# Tuning a minibinder against ribosomal protein L14e

The target is the 50S ribosomal protein L14e from Peptoniphilus, or possibly one domain of it. Its binding site spans strands and loops, mixing hydrophobic side chains, charged residues and exposed backbone.

Target sequence: MEKTTRLTLGQIVKATRGRDEGKVFVIKEIVDDKMVKIVDGKTRKLEKPKLKKVSHLIISKEKIDLEEVTSDKNLRQRLKETEVFRG

Starting minibinder, 92 residues: PSYLEQFLSYFSPEDQREIREGIERTKREDPDFDADRKLKILVELAKELGPEIFRRIGEQFSITLAVMFGEEVANRLGGSIIEALIQVARAQ

Structure prediction before any mutation:
């Protein structure tokens, strides 16, 4: 069942718990099927991703190509253009 | 009523039972899981996007639905889950 329920680097997510609740991030690192590390280029910068439980996220299949992200500023701009989490 | 109670009100008793069982299995694997909070966020998203757009992108949430309810429930009831979220959003 790899293709329908699989976490992929670059997926855009929204946090549902903690101080990050309501904010939008991308998956920068997959630790395992229950834990990922997220960044947004603002409070969770590329150099210091935050560990989060998958169960504390709304995960979309919309993706950012992380190889094309050149900076925290570039990441912030790309996240503003998300279709799924426009608000 | 809670978002979970509002959400479940759009399902048959049989489907309500299956949804609750899926949530319970997820809670056993992750005691910090809060179905009501995730449903709240999804309902707010449905309000922001509107029913037409939310329904169209519903497949993009398949991972989240599977995490919340289990793959079997998410696969069988995913469409009904999306519609119920829309109905809860409209009722507010």
């Amino acid at each position: 069942m790899e293709k329908t329920t699989r976490l992929t680097l670059g997926q855009i997510v929204k946090a549902t718990r903690g101080r990050d609740e309501g904010k939008v991030f991308v998956i920068k690192e997959i630790v395992d099927d229950k834990m990922v590390k997220i960044v947004d280029g603002k409070t969770r910068k590329l150099e210091k991703p935050k560990l989060k439980k998958v169960s504390h996220l709304i995960i979309s299949k919309e993706k950012i190509d992380l190889e094309e992200v050149t900076s925290d500023k570039n990441l912030r701009q790309r996240l503003k253009e998300t279709e799924v989490f426009r608000g | 009523p809670s978002y979970l109670e509002q959400f479940l009100s759009y399902f048959s008793p049989e489907d309500q039972r299956e949804i609750r069982e899926g949530i319970e299995r997820t809670k056993r694997e992750d005691p910090d899981f809060d179905a009501d909070r995730k449903l709240k966020i999804l309902v707010e998203l449905a309000k922001e996007l509107g029913p037409e757009i939310f329904r169209r992108i519903g497949e993009q949430f398949s991972i989240t639905l599977a995490v919340m309810f289990g793959e079997e429930v998410a696969n069988r009831l995913g469409g009904s889950i999306i519609e119920a979220l829309i109905q809860v959003a409209r009722a507010q």

Every structure here is predicted, and every verdict on binding is computed from those structures rather than measured. Target residues are labelled as such, and all others belong to the binder. Each candidate is built on, and compared with, the best design so far, called the baseline.

## K38Q/I53T

Q: K38, in helix 3, rests on target T16 and hydrogen-bonds to the backbone of target S55 and L57. I53, in helix 4, grazes target R86. What does K38Q/I53T do?

A: It gives a far better predicted binder, which becomes the baseline. Q38 keeps those contacts and adds a hydrogen bond to target T16, while T53 has no lasting partner. A neutral amide may suit this polar spot better than a charge, though either mutation could be responsible.

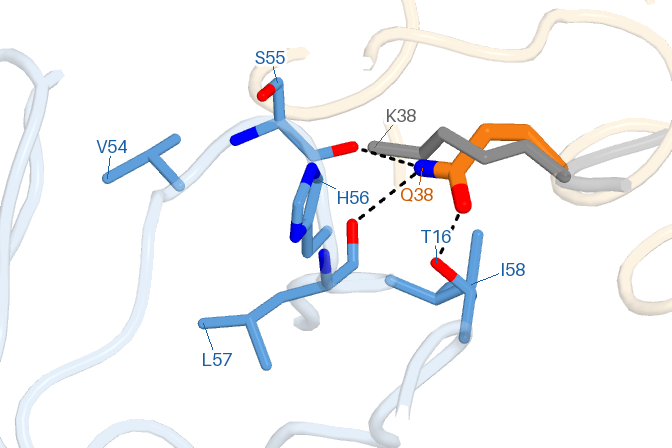
K38Q, with the old side chain gray, the new one orange, and target residues including T16, S55 and L57 blue. Only one of the repeated predictions is pictured each time, with dashes for its possible hydrogen bonds; only those that persist from model to model count as bonds in the text.

## I41H

Q: I41, in helix 3, lies against target T16 and I58. How does the more polar I41H fare?

A: It is predicted to be highly advantageous and is carried forward. H41 keeps both contacts and also touches and hydrogen-bonds to target E21. The ring probably preserves packing while giving that carboxylate a partner.

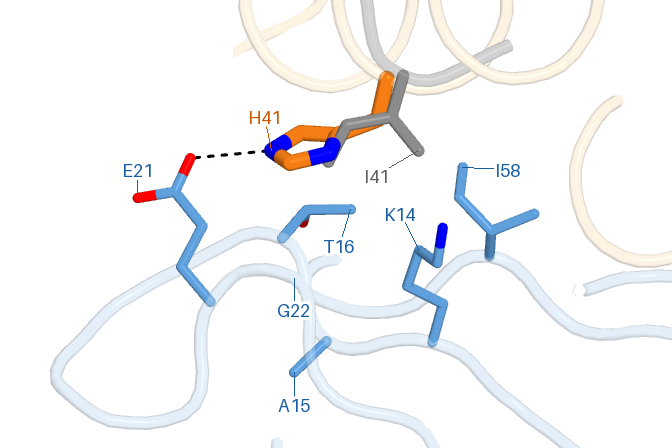
I41H beside target T16, E21 and I58.

## K40R/E59D

Q: K40, in helix 3, has no stable target contact, while E59, in helix 4, forms a salt bridge with target K61. What follows from K40R/E59D?

A: This candidate is a better predicted binder and takes over as the baseline. R40 forms a salt bridge with target E21, and D59 trades its bridge for a backbone hydrogen bond with target K61. Either change may help, but their effects are not separated.

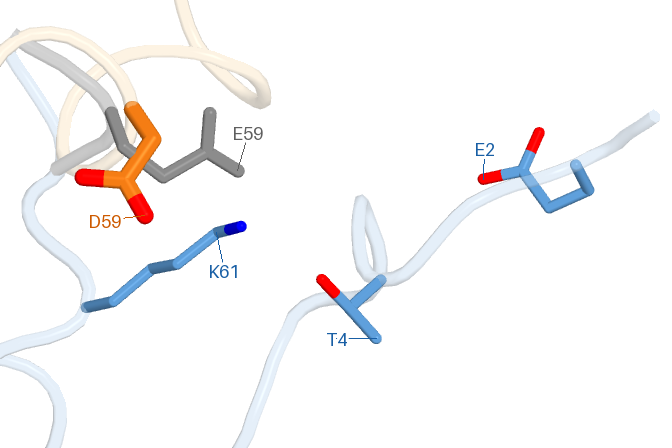
E59D near target T4 and K61.

## D32Q/Q60Y

Q: Loop residue D32 pairs with target K53 and hydrogen-bonds to target R17 and H56. Q60, in helix 4, bonds to the backbone of target K61 and E62 and touches target V84. What about D32Q/Q60Y?

A: The pair is predicted to be tolerated, and the baseline stays. Q32 keeps only the backbone bond with target R17, but D30 picks up target H56. Y60 retains the backbone-to-backbone bond with target K61 and packs around it. These contacts may offset the losses.

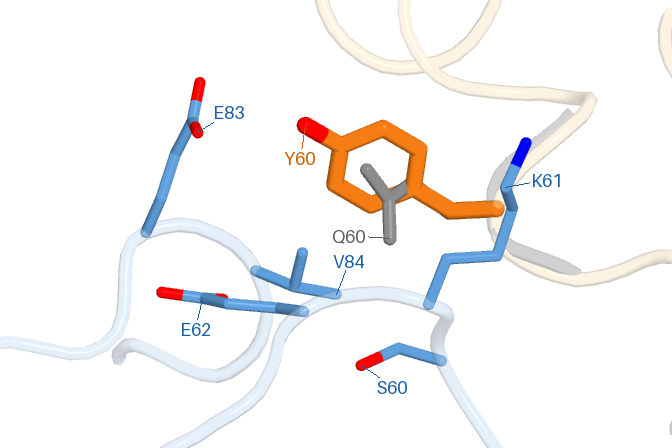
Q60Y among target S60, K61, E62 and V84.

## E29R/F61I

Q: E29, in helix 2, forms a salt bridge with target K34, and F61, in helix 4, sits on target I58 and V84. How does E29R/F61I compare?

A: It is a far poorer predicted binder and is dropped. R29 only brushes target K34, and I61 no longer reaches target V84. Charge reversal and reduced hydrophobic packing are both plausible causes.

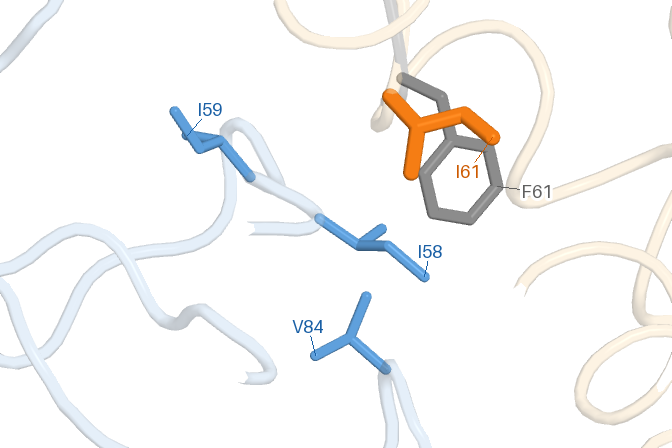
F61I with target I58, I59 and V84.

## S62Y

Q: S62, in helix 4, hydrogen-bonds to target K61. What happens with the bulkier S62Y?

A: Predicted binding hardly moves, so serine stays. Y62 leans on target K3 and T4 instead, perhaps exchanging one modest contact for another.

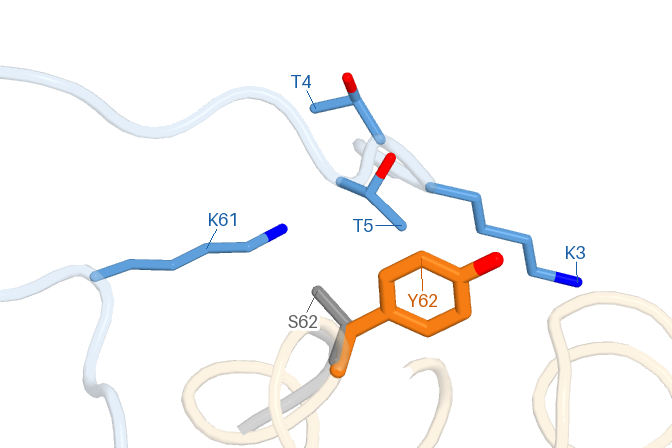
S62Y near target K3, T4 and K61.

## F33E

Q: Loop residue F33 just skims target S55. What is the effect of F33E?

A: The mutation is predicted to be tolerated but is not kept. E33 settles against target S55, while the bridge from E29 to target K34 disappears. The aromatic ring apparently contributes little.

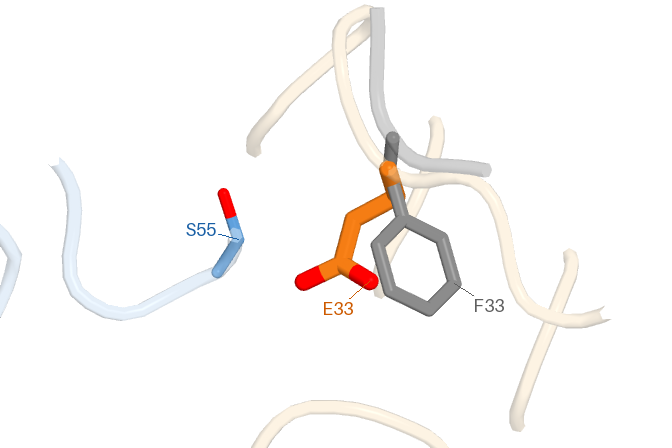
F33E beside target S55.

## Q60K

Q: Q60 contacts target K61, E62 and V84. What if it becomes positive, in Q60K?

A: The result is a comparable predicted binder, leaving the baseline in place. K60 keeps only the backbone-to-backbone bond with target K61, suggesting that the main chain matters more here than the side chain.

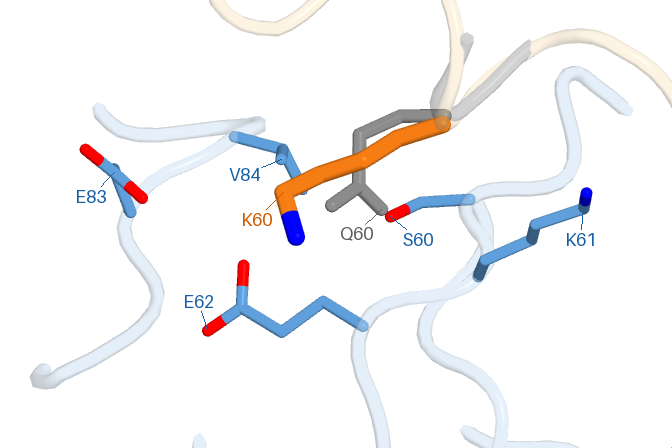
Q60K with target K61, E62 and V84.

## Q38E

Q: Q38 hydrogen-bonds to target T16 and the backbone of target S55 and L57. How does the similarly shaped Q38E behave?

A: It is predicted to be damaging, and glutamine remains. E38 holds on to target T16 but loses both backbone bonds. The likely reason is that a carboxylate, unlike glutamine or lysine, cannot donate hydrogen bonds to backbone carbonyls.

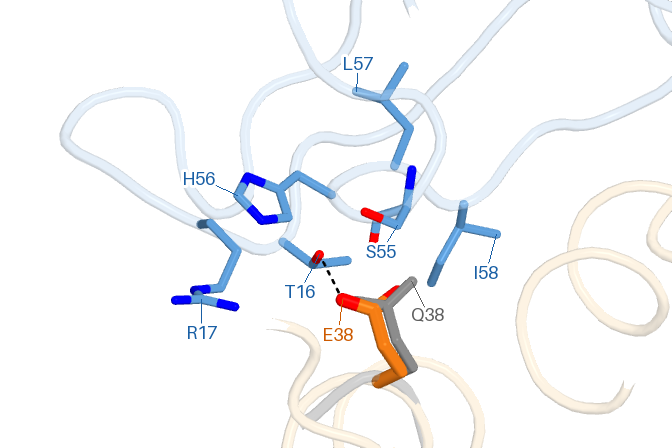
Q38E facing target T16, S55 and L57.

## E29G/R37K

Q: E29 pairs with target K34. R37, in helix 3, lies along target T16 and the like-charged target R17, and bridges to target E21. What comes of E29G/R37K?

A: A much poorer predicted binder results, and it is set aside. It cannot be placed reliably on the target, so contacts offer no explanation. Glycine removes a charge and might loosen helix 2, but neither mutation is tested alone.

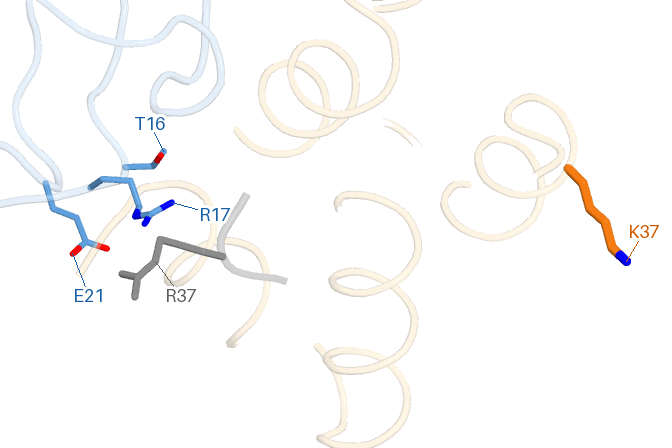
R37K, laid onto the earlier design's pose, near target T16, R17 and E21.

## H41D/E71P

Q: H41 touches target T16 and I58 and bonds to target E21. E71, in helix 5, scarcely reaches target M1 and T5. Where does H41D/E71P land?

A: The pair is predicted to be severely damaging and is discarded. D41 puts negative charge beside target E21, and R40 loses its bridge to that residue. Repulsion is a likely cause, although P71, still grazing target T5, could also disturb its helix.

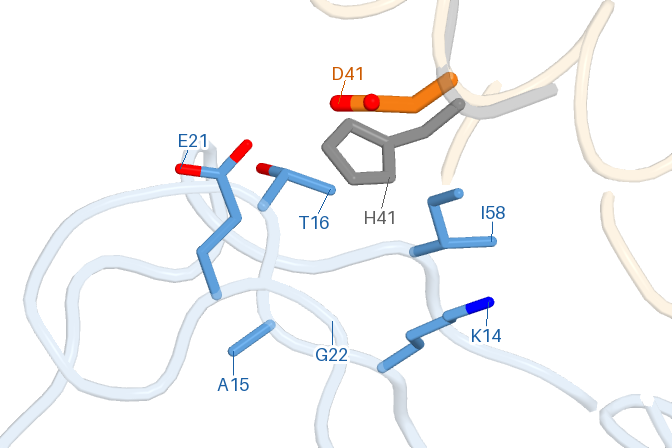
H41D beside target T16, E21 and I58.

## R37P

Q: R37 contacts target T16, R17 and E21. What does a proline do here, in R37P?

A: It is predicted to be tolerated, without displacing the baseline. P37 touches only target R17, so arginine's other contacts seem dispensable. This casts suspicion on E29G in the earlier pair, without proving it responsible.

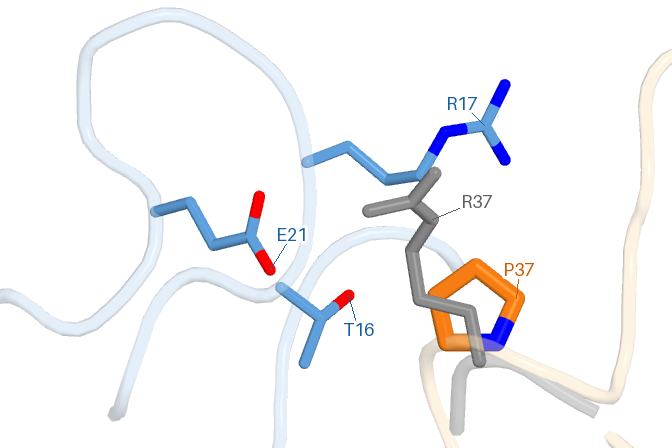
R37P with target T16, R17 and E21.

## D34S/R40K

Q: Loop residue D34 lightly touches target R17, and R40 bridges to target E21. How does D34S/R40K fare?

A: It is an equivalent predicted binder, and the baseline holds. S34 grazes target R17, and K40 hardly reaches target E21. The R40 bridge therefore looks nonessential, and it may not explain the gain from K40R/E59D.

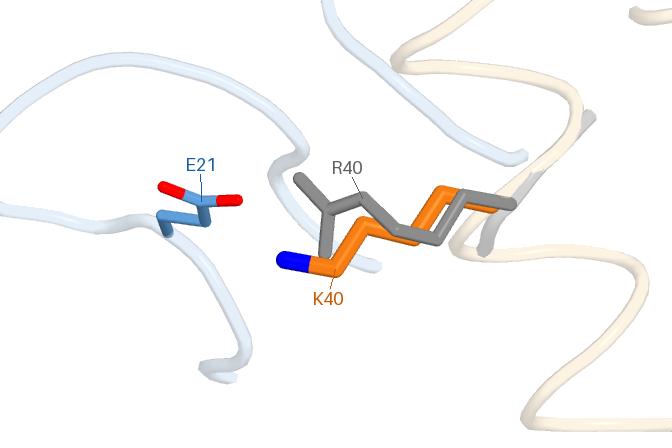
R40K near target E21.

## I63Y

Q: I63, in helix 4, nestles against target T5, R6, L7 and I59. What does I63Y change?

A: Predicted binding stays level, and isoleucine is retained. Y63 keeps those contacts, adds target V54 and bonds to the backbone of target D33, while S62 loses its bond to target K61. There seems to be room for a ring, but no net reward.

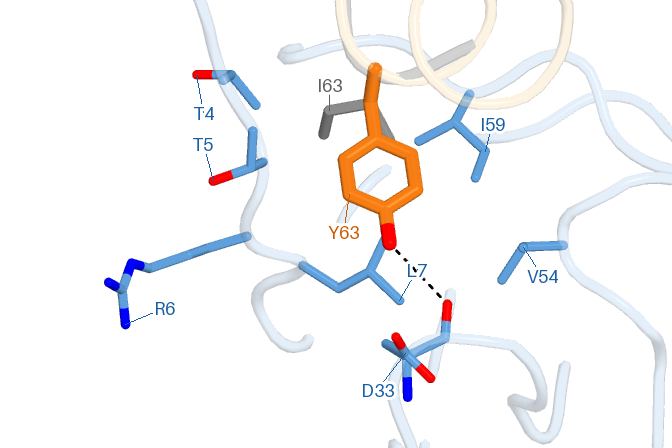
I63Y among target T5, L7, D33, V54 and I59.

## D32W/Q38F

Q: D32 engages target R17, K53 and H56, while Q38 bonds to target T16, S55 and L57. What happens with two aromatics, in D32W/Q38F?

A: This is a far poorer predicted binder and goes no further. W32 keeps only the backbone bond with target R17. F38 presses against target T16, H56, L57 and I58 without hydrogen bonding. Since D32Q/Q60Y sheds the same position 32 contacts with little effect, Q38F is the likelier cause.

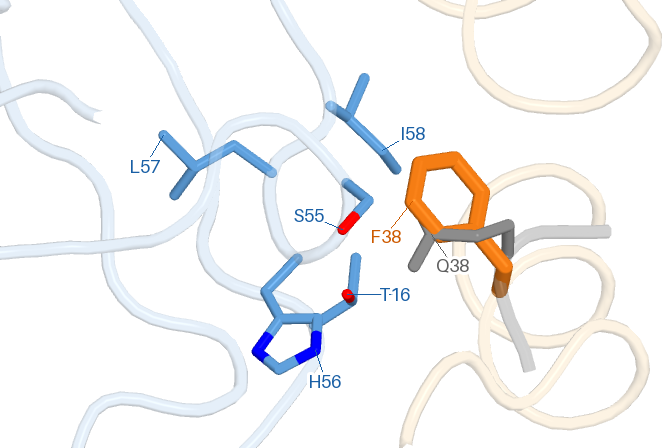
Q38F against target T16, H56, L57 and I58.

## Q38Y/Q60I

Q: Q38 bonds to target T16, S55 and L57, and Q60 to target K61 and E62. What is the verdict on Q38Y/Q60I?

A: It is predicted to be strongly damaging and is not adopted. Y38 bonds to the backbone of target L57 but merely touches target T16 and S55. I60 keeps the main-chain bond with target K61. Because position 60 accepts other residues, tyrosine's bulk and incomplete bonding probably account for the loss.

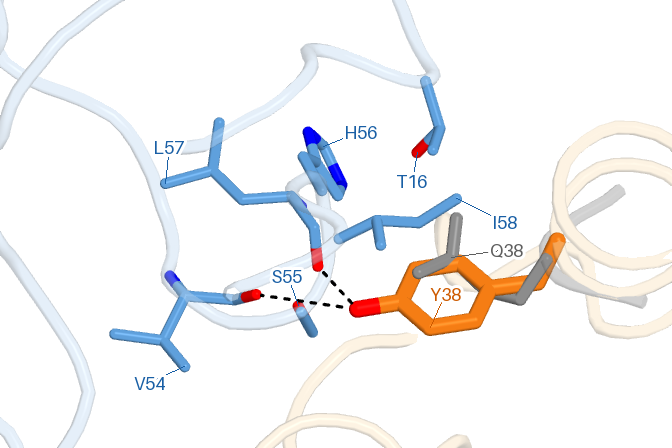
Q38Y with target T16, S55, H56 and L57.

## The design and its interface

The best design overall is K38Q/K40R/I41H/I53T/E59D, a far better predicted binder than the start, with a confidently modelled interface.

Final sequence: PSYLEQFLSYFSPEDQREIREGIERTKREDPDFDADRQLRHLVELAKELGPETFRRIGDQFSITLAVMFGEEVANRLGGSIIEALIQVARAQ

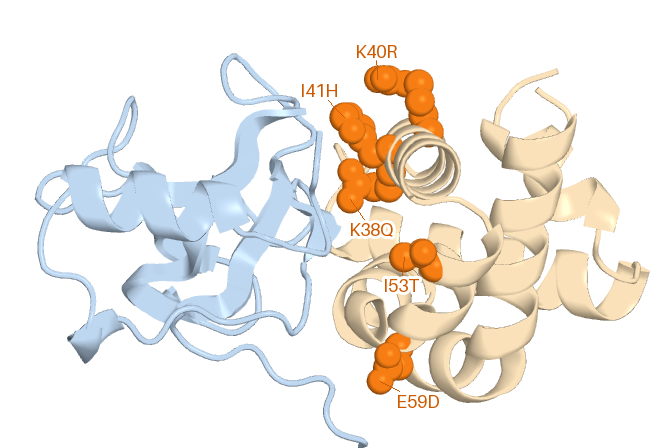
The whole final complex, with the target pale blue, the binder pale orange and the mutated side chains as orange spheres.

The predictions favor precise polar contacts from helix 3. Position 38 does best with glutamine, bonding to target T16 and the backbone of target S55 and L57. Position 41 favors histidine, which packs while bonding to target E21.

Around these, the models place hydrophobic L42, L45, I57 and F61 on the patch formed by target I58, V84 and F85. Acidic E29, D30 and D32 face target K34 and K53, while Q60 and T64 bond to target backbone. Keeping E29 and F61 looks prudent, though that evidence comes only from paired mutations.

Positions 33, 37, 60, 62 and 63 each accept a very different side chain with little predicted effect. The predictions argue against acid at 38 and, less directly, against aromatics at 38, acid at 41, arginine or glycine at 29, and a smaller side chain at 61.